Researcher: The target is a Fis family transcriptional regulator from Paraburkholderia humisilvae: MPVSKRSTRSRGTPQPHRTRRLFLPLARSDAEKVILRCRLEFEAIRQGRADRANLDQMASTLLLIRYLTEAGHGLLPLPFFYETELMLFDAMEVYMRDGTPVVPGPLVERLVAAVNEYDRQLRETRLQAVIDASRKLDAYIARIKASLAERTSSAEPDPEETDAGD

The starting design is a 69-residue minibinder: NELKKEFIKIVKKLKESYDKGDKEDFYKNLEKFKKIFKEFLKEGDDDNEFLKKMSDKFGFLFYLLKEIF

Predicted structure:
């Protein structure tokens, strides 16, 4: 990077601080802050006090963990995520229908396993891979929102319906 | 293969139900979608790309639920 070359940090070695950070995991203190926040938000679910925001955030986190796993940074098999995502969707649907704040024990157990995997991923996965997975999540959400806007304005088929495989 | 065809059909029905504002039919088809997904998961590991496509529909379906409520 031209800007990196002019900084005092690149004096003896080209771009050492910027490039090295992307190949290394988050600093331990940063990783600990992220996982602590995740575990605190998950605690409401564990205690049967889930609200809409807790479930939304857990769904987003679960997708991020799966994307990291798909990128080669996971120890849990992909079917674990597909099953857990279904179970979480069921719990979210129940919450939306009748406000039930309690999630089933089997789902809680799976979410504990997922959060523990996230903890490991944050400590061990190079930062660039975490950024890439986060961008993939953002792109997924953007596609959903674009799909909803297209349907409202044009009444056309959902872009997901036009996949060649379907 | 029959599950894949049934999946495509139910996704179309979900979209139709949502467009009509028919909440009961939407939830009915949503239950069918979940059953198909469970059956495909039980049959195994043959097509992770198709399972990914099915699972990616949950995000879209959840956003639809948020709009309905």
């Amino acid at each position: 990077m031209p800007v990196s070359k002019r900084s005092t940090r690149s004096r003896g070695t080209p771009q050492p601080h910027r490039t090295r950070r992307l190949f290394l995991p988050l600093a331990r203190s940063d990783a600990e802050k992220v996982i602590l926040r995740c575990r605190l938000e998950f605690e409401a679910i564990r205690q049967g006090r889930a609200d809409r925001a807790n479930l939304d955030q857990m769904a987003s986190t679960l997708l991020l963990i799966r994307y990291l796993t798909e990128a080669g940074h996971g120890l849990l098999p992909l079917p674990f995520f597909y099953e857990t995502e279904l179970m979480l969707f069921d719990a979210m649907e129940v919450y939306m229908r009748d406000g039930t704040p309690v999630v089933p024990g089997p789902l809680v157990e799976r979410l504990v396993a997922a959060v523990n995997e996230y903890d490991r991923q944050l400590r061990e996965t190079r930062l660039q891979a975490v950024i890439d997975a986060s961008r993939k999540l953002d792109a997924y959400i953007a596609r959903i929102k674009a799909s909803l806007a297209e349907r409202t304005s044009s009444a056309e088929p959902d872009p997901e319906e036009t996949d060649a495989g379907d | 293969n029959e599950l894949k065809k049934e999946f495509i059909k139910i996704v179309k029905k979900l979209k139709e139900s949502y467009d009509k504002g028919d909440k009961e039919d939407f939830y009915k088809n949503l239950e069918k979608f979940k059953k198909i997904f469970k059956e495909f998961l039980k049959e195994g590991d043959d097509d992770n790309e198709f399972l990914k496509k099915m699972s990616d529909k949950f995000g879209f379906l959840f956003y639809l639920l948020k709009e309905i409520f």

How does it sit on the target?

Modeller: All structures and binding effects here come from computation, not measurement. The binder lays its second and third helices against a helical surface. Its Phe37, Leu41, Phe58 and Phe62 cover a hydrophobic strip formed by target Tyr82, Leu86, Phe89 and Met92, while its Phe60 and Tyr63 reach target Ile144 and Leu148. Salt bridges join binder Lys34 to target Asp90 and Glu93, and binder Asp56 to target Arg66.

Researcher: What happens on changing the binder's phenylalanine 37 to leucine?

Modeller: The mutant ranks lower than the start. From the second helix, the ring spans target Tyr82 and Leu86, whereas leucine reaches only Leu86. Binder Phe69 also leaves target Met96. Reduced hydrophobic coverage may be the cost in this pose.

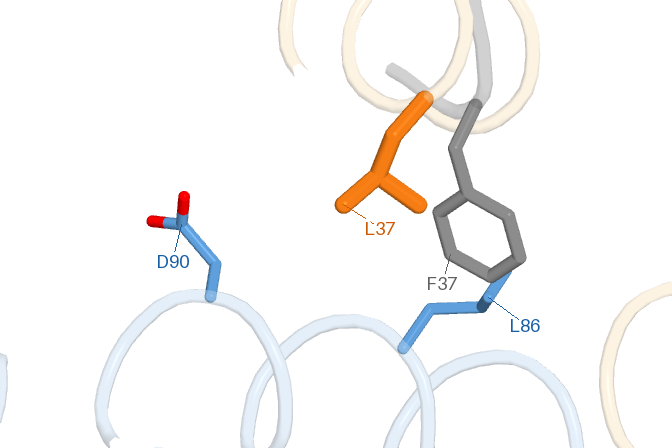
Phenylalanine 37 to leucine near target Leu86 and Asp90, with the old binder overlaid on the new pose, the old side chain gray, the new orange and target residues blue. Only one of the repeated predictions is pictured each time, with dashes for its possible hydrogen bonds; a bond that most other predictions lack is treated as absent in the text.

Researcher: What about valine 11 to histidine, tyrosine 63 to valine and phenylalanine 69 to isoleucine?

Modeller: That is a far poorer predicted binder, with no reliable placement on the target. Binder Tyr63 normally lies against target Ile144, Lys145 and Leu148, and Phe69 against target Met96, while Val11 has no lasting contact. Removing the rings could strip away packing, or histidine could disturb the first helix, but these effects cannot be separated.

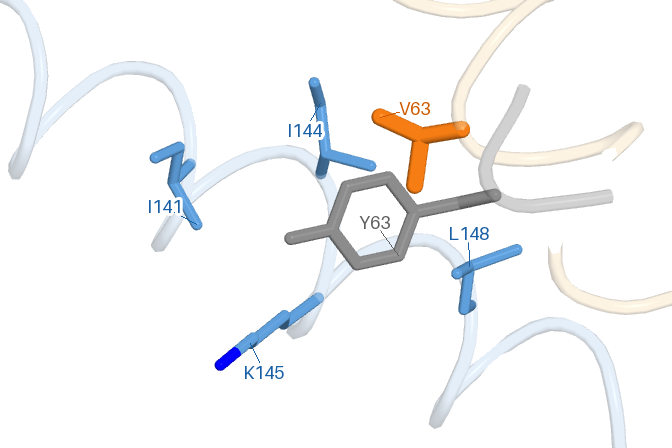
Tyrosine 63 to valine, with target Ile144, Lys145 and Leu148.

Researcher: And tyrosine 18 to tryptophan, lysine 34 to isoleucine and phenylalanine 62 to lysine?

Modeller: Together they are computed to be strongly unfavorable, and the pose is again uncertain. Binder Tyr18 starts without a steady partner. Isoleucine cannot form the salt bridges of Lys34, and lysine puts a charge where Phe62 meets target Asp56, Phe89 and Met92. Either change could plausibly hurt.

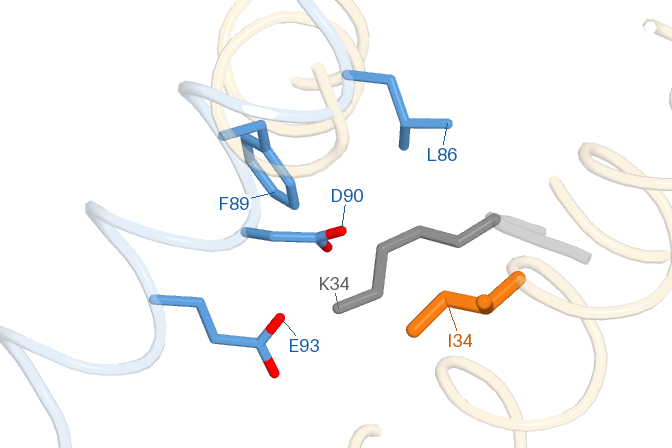
Lysine 34 to isoleucine, overlaid on the earlier pose beside target Asp90 and Glu93.

Researcher: How does the binder's aspartate 56 to tyrosine fare?

Modeller: It ranks about level, so the start remains the working design. Tyrosine gives up the salt bridge to target Arg66 but keeps the packing and backbone hydrogen bond with target Tyr140. Binder Phe60 also loses target Leu148. The bridge seems dispensable here, unless the ring compensates for it.

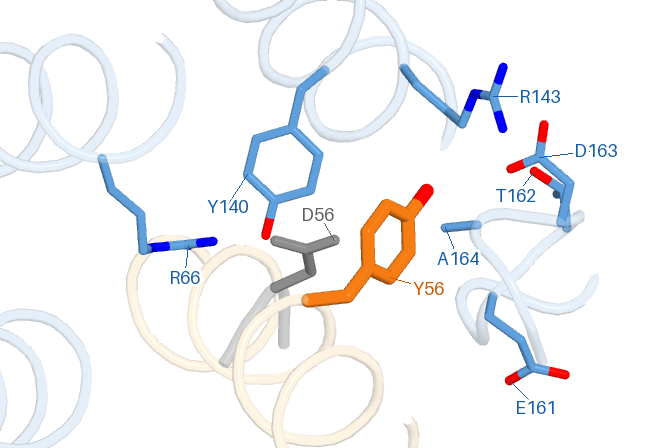
Aspartate 56 to tyrosine, with target Arg66, Tyr140 and Arg143.

Researcher: Suppose we change tyrosine 18 to tryptophan, aspartate 19 to tyrosine and leucine 41 to isoleucine?

Modeller: This mutant ranks lower. Both new rings on the first helix settle against target Arg151, with tryptophan adding a backbone hydrogen bond there and touching target Leu148. Isoleucine retains leucine's contacts with target Tyr82 and Glu83. The interface grows, so contacts alone do not explain the decline.

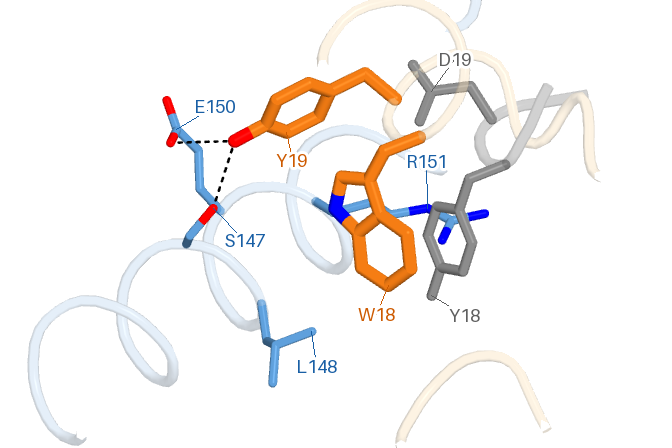
Aspartate 19 to tyrosine and tyrosine 18 to tryptophan, near target Leu148 and Arg151.

Researcher: What comes of leucine 30 to tyrosine, lysine 42 to arginine and phenylalanine 69 to asparagine?

Modeller: The result is a far better predicted binder and becomes the working design. Yet the new residues touch little. Leu30 rests on target Phe89 and Glu93, whereas tyrosine only grazes Glu93. Asparagine keeps just a trace of the contact with target Met96, and position 42 has no steady partner either way.

The binder shifts, bringing its Lys52 onto target Tyr82 and its Phe62 onto target Glu93, while its Phe60 gains a backbone hydrogen bond to target Tyr140. Some packing disappears, including binder Phe37 against target Tyr82. The new seating may explain the gain, but no single replacement can take the credit.

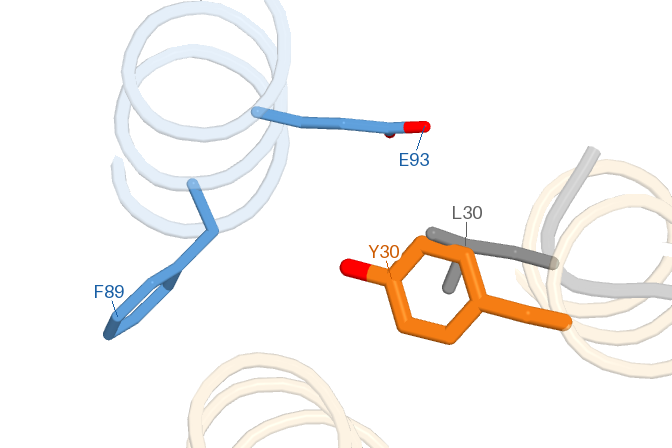
Leucine 30 to tyrosine, with target Phe89 and Glu93.

Researcher: From there, what about phenylalanine 7 to leucine, aspartate 56 to glutamate and leucine 64 to methionine?

Modeller: The combination is computed to be unfavorable. Position 7 stays off the interface. Glutamate keeps target Tyr140 but loses the bridge to Arg66, and methionine extends from target Leu148 to Arg151. The pose moves, and binder Lys52 parts from target Glu70 and Tyr82, which may outweigh the contacts gained elsewhere.

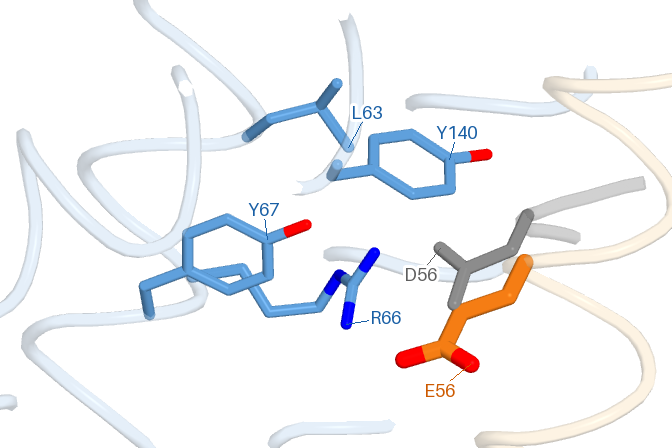
Aspartate 56 to glutamate, with target Arg66, Tyr67 and Tyr140.

Researcher: And lysine 15 to threonine alone?

Modeller: It ranks lower. Unlike lysine, threonine rests against target Arg151, which also gains a salt bridge with binder Asp19. However, binder Tyr63 loses its hydrogen bond to target Asp56, and binder Lys52 approaches the similarly charged target Arg66. Gains on the first helix may come at the expense of the third.

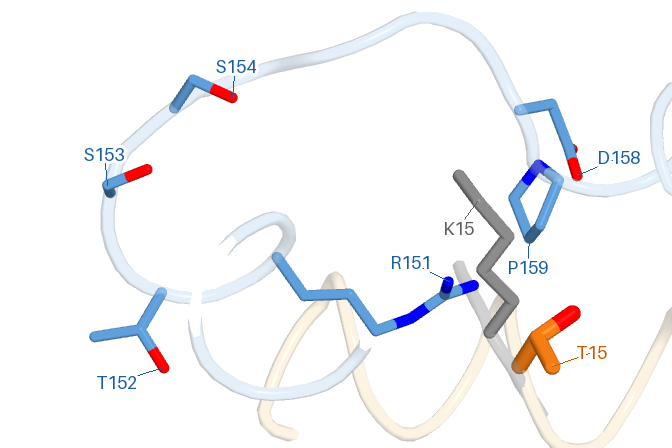
Lysine 15 to threonine, near target Arg151, Thr152 and Ser153.

Researcher: How about lysine 34 to glutamine, leucine 41 to phenylalanine and leucine 65 to tyrosine?

Modeller: This mutant ranks far lower, without a trustworthy pose. Glutamine lacks the charge that pairs with target Asp90 and Glu93. The rings may also crowd sites where leucine fits, against target Tyr82 and Glu83 for position 41, and Glu93 and Met96 for position 65. Both mutants lacking Lys34 fare badly, though neither isolates it.

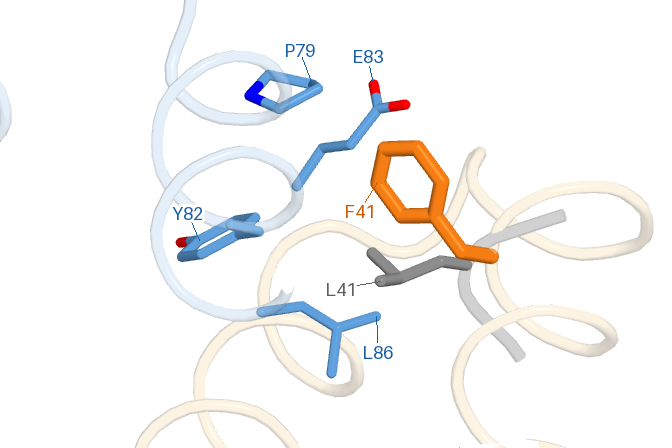
Leucine 41 to phenylalanine, with target Tyr82, Glu83 and Leu86.

Researcher: What does glutamate 31 to lysine do?

Modeller: The replacement is computed to be favorable and joins the working design. Glutamate on the second helix holds a negative charge close to target Glu93. Lysine forms no persistent contact, so the likely benefit is relief from repulsion. Binder Tyr27 also returns to Glu93, although binder Lys52 loses its bridge to target Glu70.

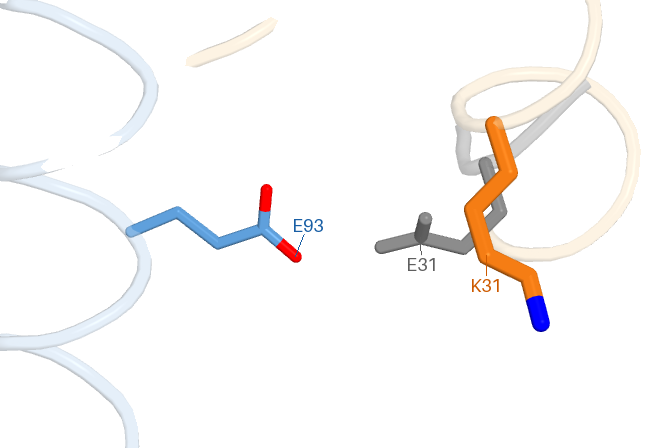
Glutamate 31 to lysine, beside target Glu93.

Researcher: And lysine 15 to arginine, lysine 52 to arginine and phenylalanine 58 to leucine?

Modeller: Predicted binding is essentially unchanged, and they are not kept. Arg15 and Arg52 form salt bridges with target Glu156 and Glu160, respectively. Those lie near the chain's end, where mobility could make such pairs worth little. Leucine covers target Leu86 and Phe89 as the ring does, suggesting that position 58 need not be aromatic.

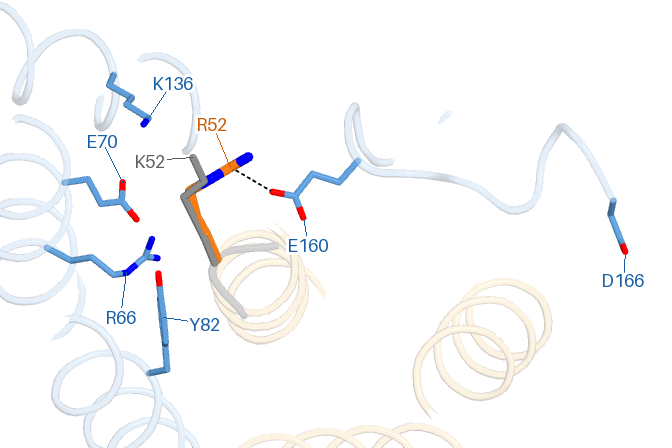
Lysine 52 to arginine, with target Glu70, Tyr82, Lys136 and Glu160.

Researcher: What about lysine 52 to serine, lysine 66 to alanine and glutamate 67 to aspartate?

Modeller: This is a better predicted binder, and all three carry forward. On the third helix, Lys52 sits near target Lys136 and Lys66 near target Arg52, so their replacements remove like-charge pairings. Serine hydrogen bonds to target Glu70 and Tyr82, while alanine merely brushes target Arg52 and Met96. Aspartate keeps the contact with target Leu148 and adds a salt bridge to Arg151. Better charge matching probably contributes, though each share is unknown.

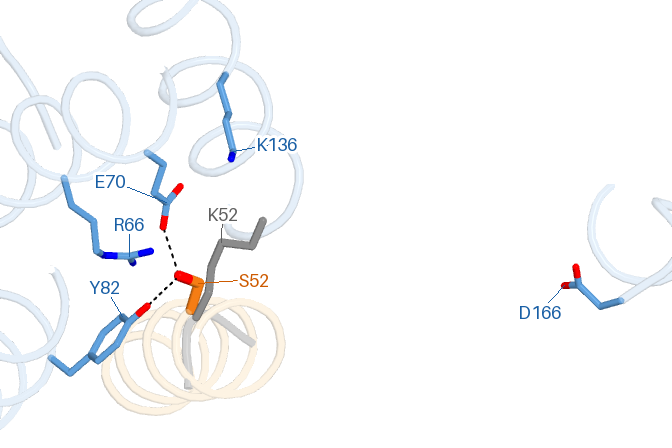
Lysine 52 to serine, with target Glu70, Tyr82 and Lys136.

Researcher: How does lysine 38 to leucine compare?

Modeller: It is computed to be neutral, so lysine stays. Both side chains lean on target Leu86, suggesting that lysine's hydrocarbon stem already supplies the packing leucine offers.

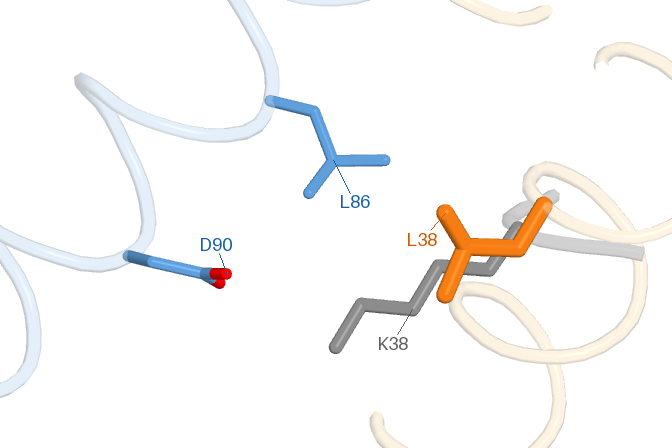
Lysine 38 to leucine, with target Leu86 and Asp90.

Researcher: And tyrosine 18 to aspartate, isoleucine 68 to aspartate and asparagine 69 to valine?

Modeller: They make a much poorer predicted binder. Position 18 trades packing against target Arg151 for a salt bridge, while positions 68 and 69 lose their faint contacts with target Arg151 and Met96. The pose shifts, costing binder Ser52 its packing on target Tyr82 and binder Leu65 its contact with target Glu93. Putting charges in place of bulky residues might also unsettle the binder's own fold.

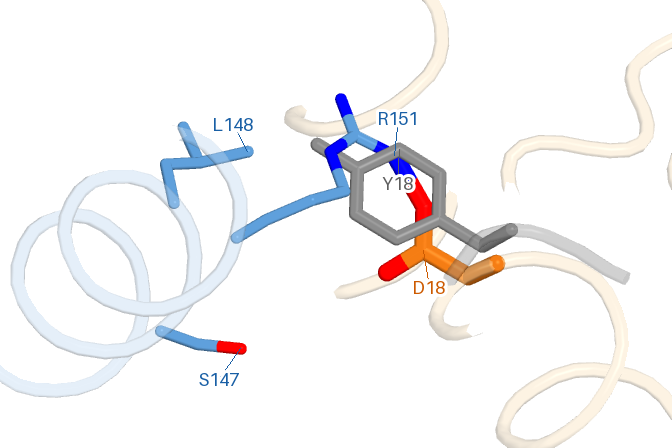
Tyrosine 18 to aspartate, with target Ser147, Leu148 and Arg151.

Researcher: What follows from lysine 5 to glutamate, asparagine 48 to phenylalanine and phenylalanine 60 to isoleucine?

Modeller: The mutant ranks about the same and is set aside. Position 5 stays clear of the target. Phe48 adds target Pro79 to the existing Leu78 and Tyr82 contacts. Ile60 still meets target Tyr140, Arg143 and Ile144, but binder positions 56 and 60 lose their backbone hydrogen bonds to Tyr140. Gains and losses may cancel.

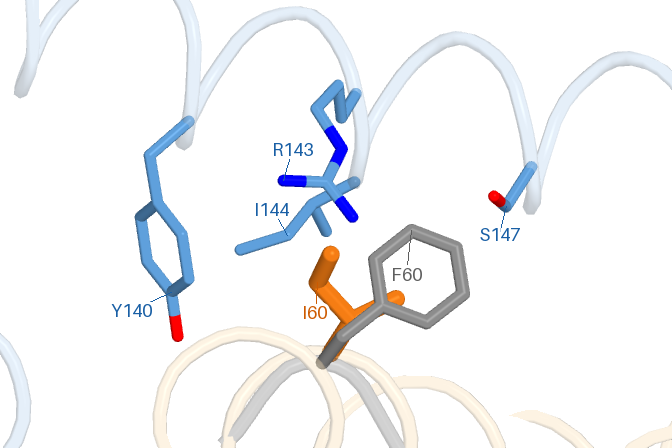
Phenylalanine 60 to isoleucine, with target Tyr140, Arg143 and Ile144.

Researcher: And phenylalanine 37 to leucine, aspartate 56 to glutamate and phenylalanine 60 to isoleucine?

Modeller: That set is computed to be unfavorable. Leucine keeps target Leu86. Glutamate bridges to target Arg143 instead of Arg66 and loses the hydrogen bonds to Tyr67 and Tyr140. Isoleucine loses target Arg143 and its own backbone bond to Tyr140, and binder Ser52 leaves target Tyr82. The longer acid may fit this polar network poorly, but Leu37 also ranks lower alone in the starting design.

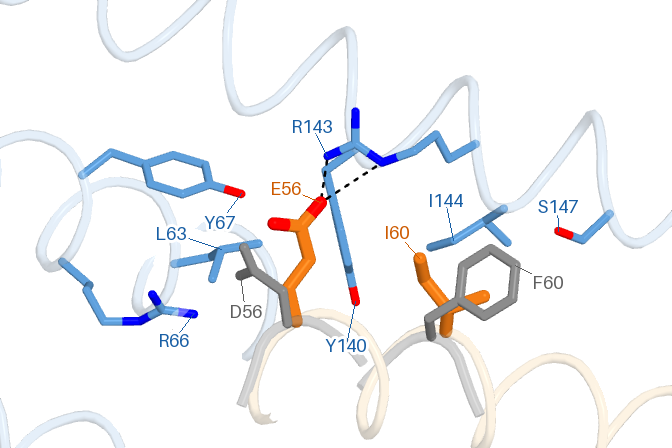
Aspartate 56 to glutamate and phenylalanine 60 to isoleucine, with target Arg66, Tyr67, Tyr140 and Arg143.

Researcher: Which design ranks highest overall?

Modeller: The working design carrying Tyr30, Lys31, Arg42, Ser52, Ala66, Asp67 and Asn69. It is a far better predicted binder than the start, with a confidently modelled interface: NELKKEFIKIVKKLKESYDKGDKEDFYKNYKKFKKIFKEFLREGDDDNEFLSKMSDKFGFLFYLLADIN

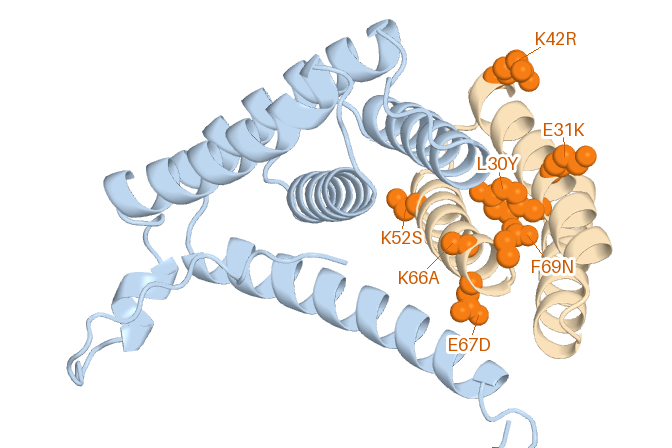
The whole final complex, with the target pale blue, the binder pale orange and side chains differing from the start as orange spheres.

Researcher: What does this target want from a binder?

Modeller: The predictions favor hydrophobic side chains at binder positions 37, 41, 51, 58, 62 and 65, covering the target from Tyr82 to Met96, with binder Phe60 and Tyr63 against target Ile144. Phenylalanine is preferred to leucine at 37, while 58 and 60 appear to tolerate aliphatic residues.

Around that core, they favor matched charges and short polar groups: binder Lys34 facing target Asp90 and Glu93, Ser52 bonding to target Glu70 and Tyr82, and Asp67 pairing with target Arg151. Binder position 56 lies against target Tyr140, where aspartate serves and tyrosine is tolerated in the starting design.

The clearest thing to avoid is an acid at binder position 31, beside target Glu93. Grouped replacements suggest, less firmly, avoiding positive charge near target Arg52 and Lys136, and keeping binder Lys34, Phe62 and Tyr63. Extra contacts from the first helix bring no predicted gain in these mutants, so the predictions favor seating the second and third helices well and removing repulsion around them.